Client: The target is a SiaC family regulatory phosphoprotein domain-containing protein from Bacteroidota.

Its sequence is: MSPYVVQGTGETPGVVLDKEVGRFEFTGKSLPEDAKEFYGPILAWFDEYSTATNPQTILKMKMDYFNTASSKMLLEVFERIKTLHEAGSKVVIEWHYHEDDEDMYDAGQDYSDMIGVPFEFVSHQQAMA

The starting nanobody is: AVQLQASGGGFVQPGGSLRLSCAASGFILLISKRGWFRQAPGKEREFVSAISVRRSRTYYADSVKGRFTISRDNSKNTVYLQMNSLRAEDTATYYCAAVDLGQSFYRGELYWGQGTQVTVSS

Folding the sequences together gives this model.
Amino acid sequence: MSPYVVQGTGETPGVVLDKEVGRFEFTGKSLPEDAKEFYGPILAWFDEYSTATNPQTILKMKMDYFNTASSKMLLEVFERIKTLHEAGSKVVIEWHYHEDDEDMYDAGQDYSDMIGVPFEFVSHQQAMA
Amino acid sequence: AVQLQASGGGFVQPGGSLRLSCAASGFILLISKRGWFRQAPGKEREFVSAISVRRSRTYYADSVKGRFTISRDNSKNTVYLQMNSLRAEDTATYYCAAVDLGQSFYRGELYWGQGTQVTVSS
């Protein structure tokens, strides 16, 4: 299946979804004008991926910020990861946060509680600029 | 939609106590933090306190630390603000607020309840 790659902007995340390389990554900020339009192709990509997954899927979340509309769409993304896990695939959500960003840390913990797949928390000092 | 209903305001003398309540209803699955702001006449709305819905973390403005205590009862979808050692400068309309997962009270879009008046006067 073809990779899905989108360059990040000041308002939309960078996204890399590549089955053959085994890279699944979100970076930057998410404030899209239309969150359903931005995330729709991402959800569709995971739906297709679910029919023939890698033995392991590590989803790397390296977000600096996301708005309310994005938080709802990210829940939908993580539910796709949960579906892979329930089907027997090995999954990890790698949650990156700056050590001073309590809100981002709390968000990862809340998603972990709601989704119930393995999360790995990775703290960083200072901005990852 | 999320509805927040604040109650428990009133008149109290300096040094007295009040307990505010904020009940939540509607689609609250994604709410991660709940809290309180206040606005005195002619002033900007300011943060007072917040609590995580799923964790034990609490937050307080410096002006209320040691005097106010925030708590929650998730079985009732209700957050409480115990206000002790009240001062004249605590006089304000108090608003409960909530924020979705991943948001902060300083940067996110907040859900707001109606205000409840607190008046501290001799």

Consultant: Every structure and outcome here comes from a computed prediction of the interface, not from measurement.

Client: The first trial is Y59F in the binder's CDR2, numbering sequentially along each chain. Does predicted binding survive it intact?

Consultant: Yes, intact. The tyrosine forms a hydrogen bond with target D106, whereas phenylalanine, lacking the hydroxyl, only grazes that residue. The bond therefore seems dispensable. With nothing gained, the parent sequence, meaning the best design so far, stays as it is.

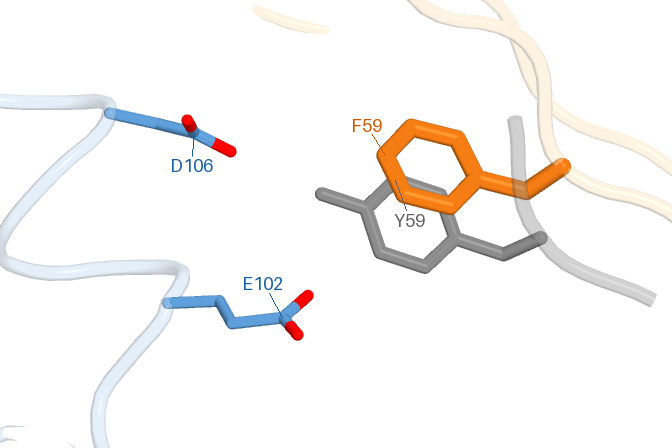
Binder substitution Y59F beside target E102 and D106, with the old side chain gray, the new one orange and target residues blue. Each close-up shows one of several predicted models, with close polar atoms joined by dashes; a bond that most other predictions lack is treated as absent in the text.

Client: Is the R55Y variant, also in CDR2, predicted to bind more tightly than the parent sequence?

Consultant: No, about as tightly. Arginine lies against target Q109 and hydrogen-bonds to it. Tyrosine gives up that bond but rests on target D106 and Q109, while binder R54 gains a salt bridge to target D110. These changes may offset each other, and R55 stays.

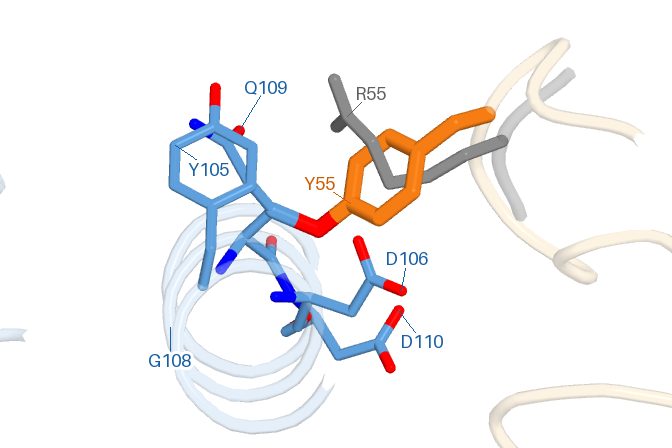
R55Y with target D106, Q109 and D110 among its neighbours.

Client: I'd welcome your opinion on whether L101R in CDR3 pushes the predicted affinity up or down.

Consultant: Down, and a long way. Leucine nestles against A107, D110 and Y111 on a target helix. With arginine, the binder cannot be placed reliably, so there are no new contacts to interpret. My inference is that this partly nonpolar patch takes poorly to a long, charged side chain, despite the acids nearby.

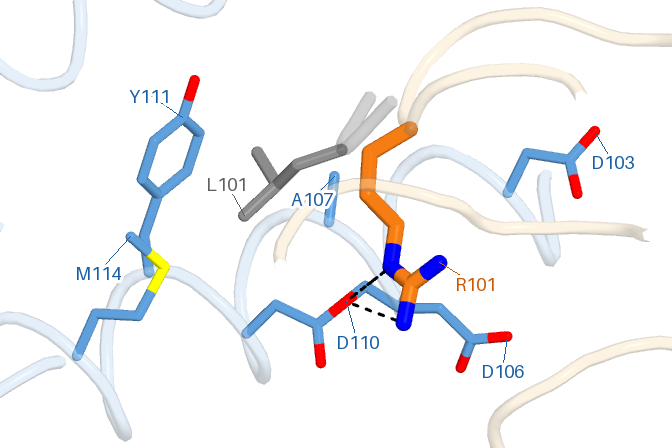
L101R amid target residues including A107, D110, Y111 and M114.

Client: Does S32A in CDR1 leave modelled binding unchanged?

Consultant: No, it goes up, and A32 enters the parent sequence. Serine and alanine both just brush target D110, so their own contacts don't explain the gain. Elsewhere, binder R54 gains a salt bridge to target D110 but leaves target M114, binder R57 settles against target E102 and D106, and binder K33 loses its bridge to D106. Removing the hydroxyl may act indirectly, by letting nearby side chains rearrange.

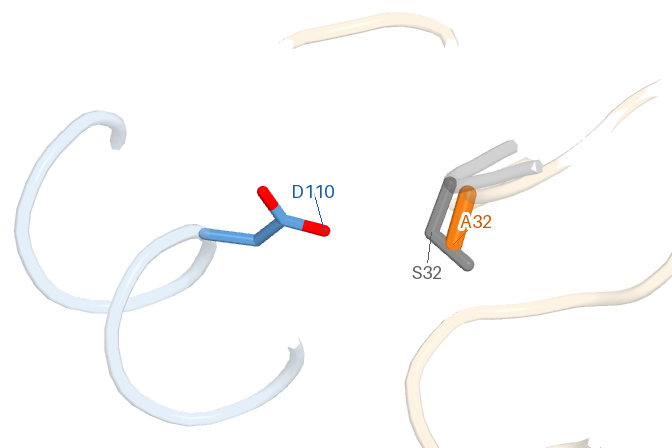
S32A next to target D110.

Client: Does predicted binding survive L101I in CDR3 intact?

Consultant: Yes, and it improves, so I101 is carried forward. In this background, both isomers contact target A107, D110, Y111 and M114. Isoleucine branches closer to the backbone and may fit the patch better while staying hydrophobic.

The surroundings shift too. Binder K33 moves its salt bridge from target D103 to D106, and binder R54 comes to rest on target D113 and M114. Binder L30 loses touch with M114, and binder R55 loses a bridge to target D110.

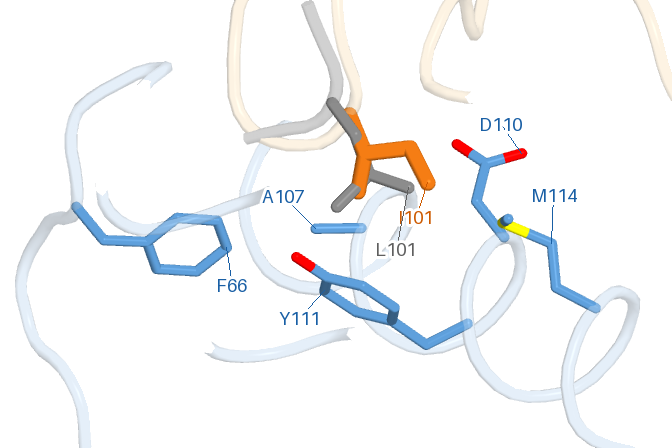
L101I with target F66, A107, D110, Y111 and M114.

Client: Is the CDR3 variant S104H expected to bind more tightly than the parent sequence?

Consultant: No, less tightly. Serine hydrogen-bonds to target D103, while histidine only leans against it. A bulky ring may be a poor replacement for a small polar group beside this carboxylate. S104 stays.

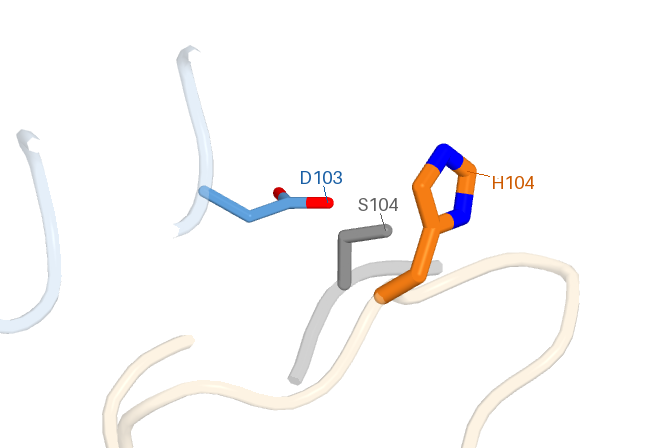
S104H next to target D103.

Client: Which way does D100L, in the same loop, push the computed affinity?

Consultant: Down. Aspartate sits against target T68, whereas leucine makes only glancing contact with T68 and K72. Binder L29, L30 and I101 also lose their respective contacts with target M114, L75 and A107. Binder A32 and K33 newly engage target D110, and binder R55 reaches target D113, apparently without compensating. I suspect the spot beside T68 prefers a compact polar residue.

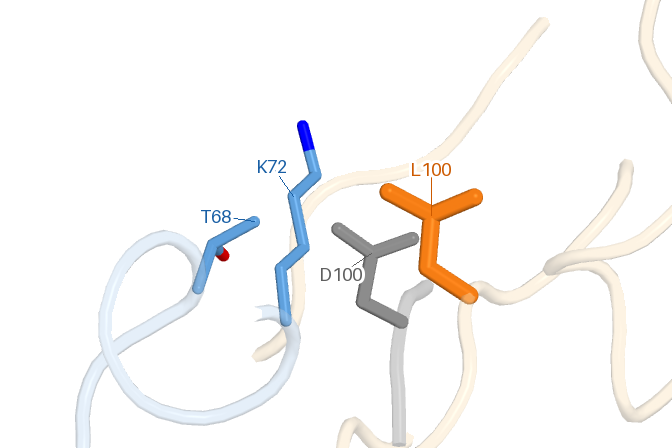
D100L beside target T68 and K72.

Client: Does L29I in CDR1 leave predicted binding unchanged?

Consultant: Yes, essentially unchanged. Leucine touches both L75 and M114 on the target, and isoleucine keeps only M114. Partial coverage of this hydrophobic surface seems to be enough from this position. The parent sequence keeps L29.

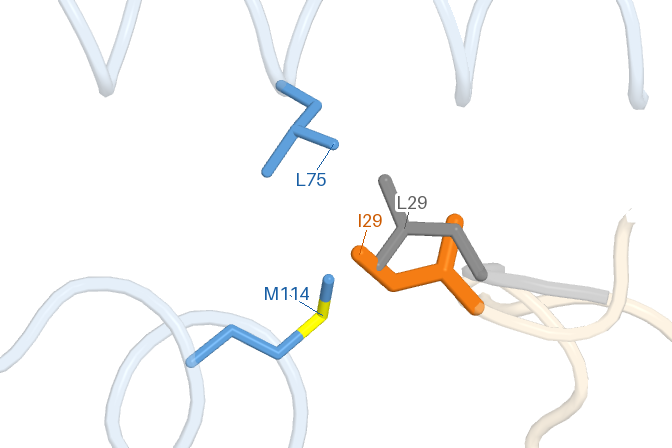
L29I beside target L75 and M114.

Client: Does modelled binding survive L30G, one position along, intact?

Consultant: No, it weakens sharply. Leucine lies across K72 and L75 on a target helix. Glycine has no side chain to cover them and only skims target M114. Binder D100 gains a salt bridge to K72, and binder I101 a backbone hydrogen bond to target S71, but these apparently cannot replace the nonpolar packing. Glycine may also loosen the loop.

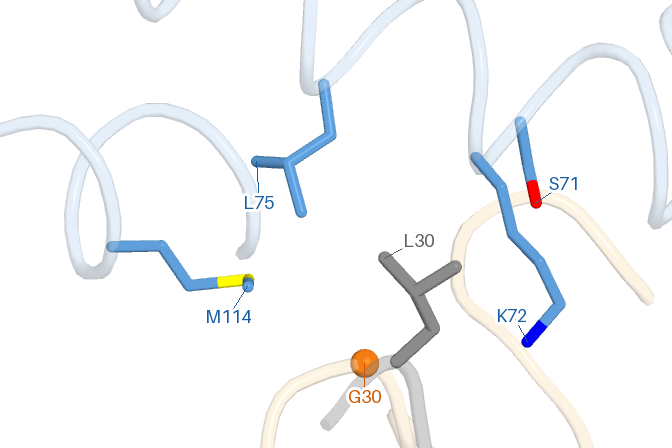
L30G with target S71, K72, L75 and M114.

Client: Is the L30D variant predicted to bind more tightly than the parent sequence?

Consultant: No, less tightly. Aspartate could in principle pair with target K72, but it hardly reaches either K72 or L75, where leucine sits snugly. Binder L29, R55 and I101 lose packing against target M114, Q109 and A107 respectively, although new contacts form at target D110 and D113. The lysine seems to serve here as a hydrocarbon surface, which a short, charged side chain covers badly.

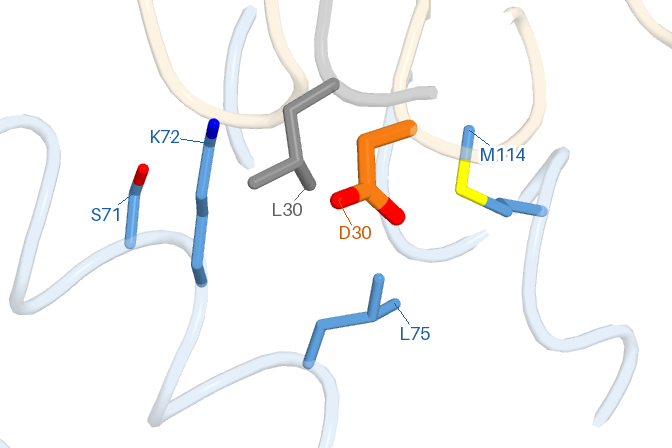
L30D with target S71, K72, L75 and M114.

Client: What is your view of L29M in CDR1: does the expected affinity go up or down?

Consultant: Neither direction, it seems. Of leucine's target partners, methionine keeps L75 and lets go of M114, the reverse of isoleucine. This position appears to accept several hydrophobic shapes, and L29 stays.

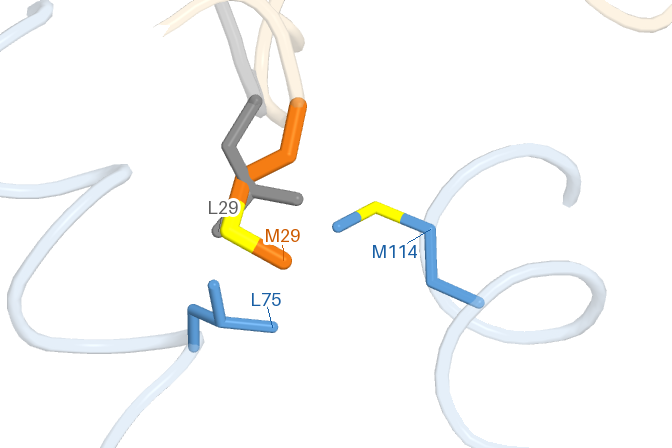
L29M beside target L75 and M114.

Client: Does D100N in CDR3 leave computed binding unchanged?

Consultant: No, it goes up, and N100 joins the parent sequence. Both residues rest against target T68, so the contacts show no clear cause. Asparagine keeps the size and polarity of aspartate without its negative charge, which plausibly suits a binding site so rich in acids. Leucine also removed the charge, but sacrificed the polarity with it.

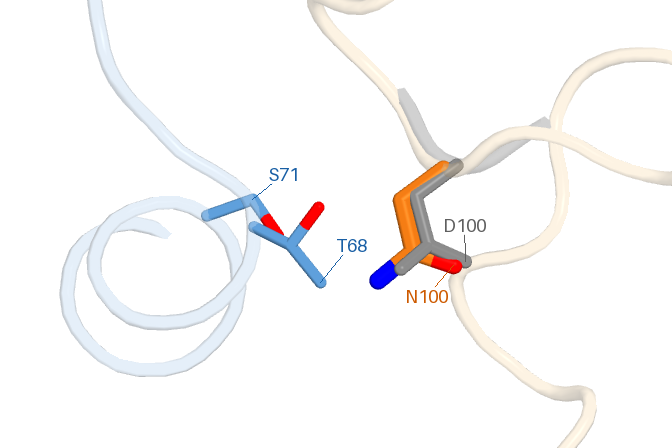
D100N beside target T68 and S71.

Client: Does predicted binding survive R54S in CDR2 intact?

Consultant: No, it weakens greatly. Arginine forms a salt bridge with target D110 and lies against M114. Serine hydrogen-bonds to target D110 and D113 instead. Binder I101 picks up M114, while binder E109 loses its hydrogen bond to the backbone of target T68. Arginine's combination of charge and reach probably supplies something that short, neutral hydrogen bonds cannot.

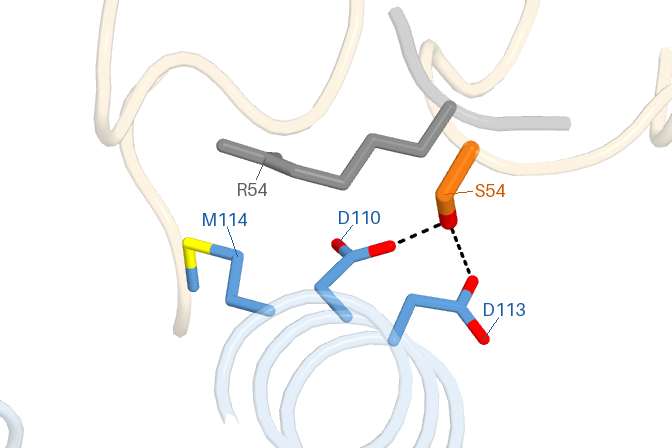
R54S with target D110, D113 and M114.

Client: In the predictions, does the CDR1 variant I31L bind more tightly than the parent sequence?

Consultant: No, about as tightly, so I31 stays. Neither side chain makes lasting contact with the target, which probably explains the tolerance. Binder F27, L30 and K33 gain contacts with target K72, M114 and D103 respectively, and binder S104 loses its hydrogen bond to D103, with no evident net effect.

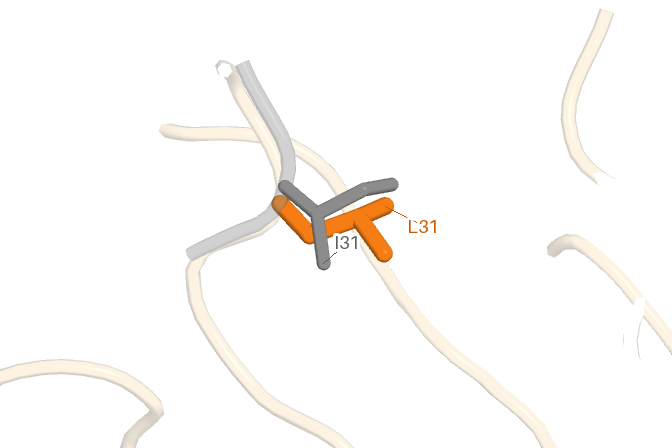
I31L, with no target residue close enough to be drawn.

Client: I'd welcome your opinion on whether L30Y in CDR1 moves the modelled affinity up or down.

Consultant: Down, by a large margin. Tyrosine contacts target K72 and L75 just as leucine does, so the partners alone don't explain the drop. Farther off, binder E109 loses its bond to the backbone of target T68, and binder I101 gains target M114. The larger ring may change how the binder sits. Leucine stays, having outperformed glycine, aspartate and tyrosine.

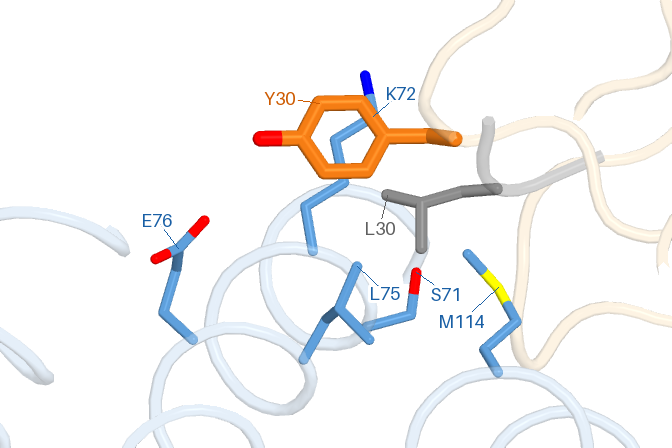
L30Y with target S71, K72, L75, E76 and M114.

Client: Does S104Y in CDR3 leave predicted binding unchanged?

Consultant: No, it goes down. Like histidine, tyrosine replaces serine's hydrogen bond to target D103 with simple packing. New contacts from binder K33, R55 and I101 to target D103, Q109 and M114 respectively don't rescue it. Since I31L lost the same bond without penalty, the ring itself may be much of the problem.

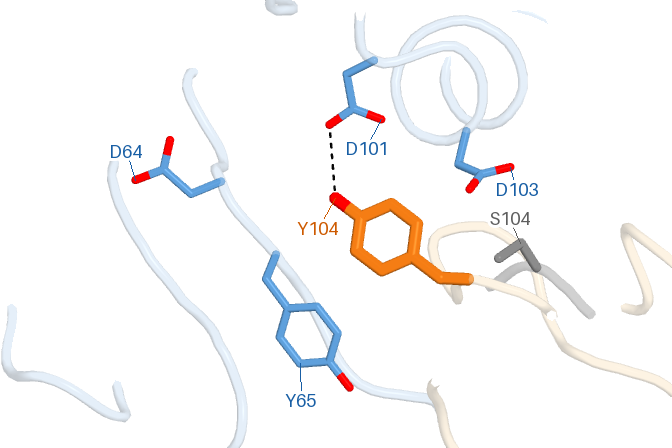
S104Y with target D64, Y65, D101 and D103.

Client: Is binding expected to survive A32Q in CDR1 intact?

Consultant: Yes, intact, though no better, so A32 stays. Alanine scarcely meets target D110, whereas glutamine hydrogen-bonds to it and to the backbone of target D106. Binder F27, L30 and K33 also gain contacts, while binder S104 loses its bond to target D103. The new bonds may only repay the cost of stripping water from a flexible polar side chain and holding it still.

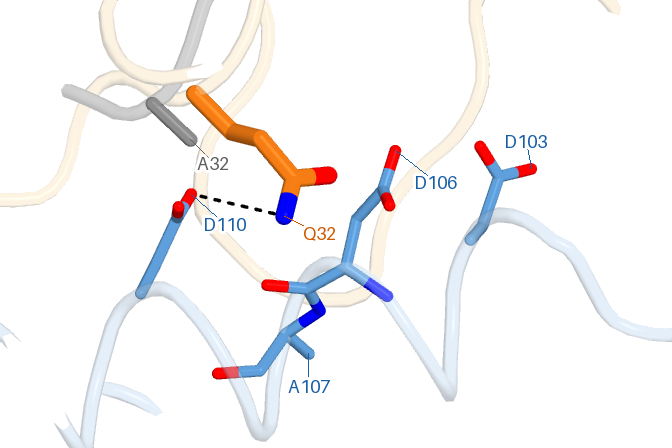
A32Q with target D103, D106, A107 and D110.

Client: Is the CDR3 variant S104K predicted to bind more tightly than the parent sequence?

Consultant: No, about as tightly, and S104 stays. Lysine replaces the hydrogen bond to target D103 with a salt bridge. Binder K33 switches from target D106 to D103, binder R54 shifts its packing from target M114 to D110, and binder L30 picks up M114. Size alone therefore seems no obstacle at position 104, if the side chain is flexible and can pair with the acid.

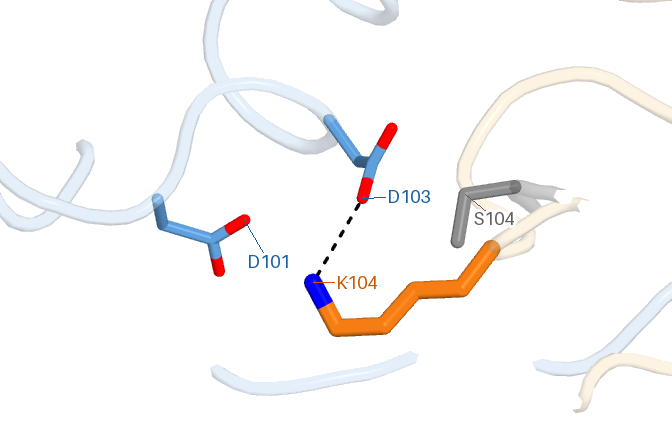
S104K beside target D101 and D103.

Client: Which design comes out best overall?

Consultant: The one carrying S32A, L101I and D100N. It is predicted to bind far better than the starting nanobody, and its interface is modelled with confidence.

Its sequence is: AVQLQASGGGFVQPGGSLRLSCAASGFILLIAKRGWFRQAPGKEREFVSAISVRRSRTYYADSVKGRFTISRDNSKNTVYLQMNSLRAEDTATYYCAAVNIGQSFYRGELYWGQGTQVTVSS

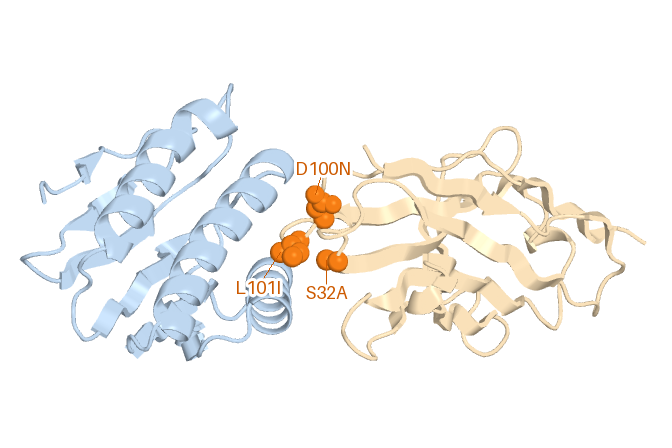
The whole final complex, with the target pale blue, the binder pale orange and the side chains changed by S32A, L101I and D100N as orange spheres.

Client: What does this target want from a binder?

Consultant: The predictions favor well-fitted aliphatic side chains at binder positions 30 and 101. L30 covers target K72 and L75, and I101 sits against target F66, A107, D110 and Y111. Binder position 29 is more forgiving, with leucine, isoleucine and methionine faring alike.

They also favor positive charge facing the target's acidic helix, with the clearest case being binder R54, which bridges to target D110 and rests on M114. In the final model, binder K33 pairs with target D106, binder R55 with target D113, and binder R57 with target E102 and D106. Their importance is less certain, since K33 and R57 were never substituted and position 55 accepted tyrosine.

In CDR3, the preference is for neutral, polar asparagine at position 100, beside target T68, and for serine or lysine at 104, facing target D103. Binder Q103, Y106 and E109 add hydrogen bonds to target F66, D103 and T68 respectively, though no substitution tests them. At binder position 32, alanine or glutamine is favored over serine.

The predictions argue against glycine, aspartate or tyrosine at binder position 30, serine at 54, leucine at 100, arginine at 101 and aromatic rings at 104. Extra polar contacts alone are no promise of tighter predicted binding: the gains here come from modest changes in shape, polarity or charge that keep the main hydrophobic contacts in place.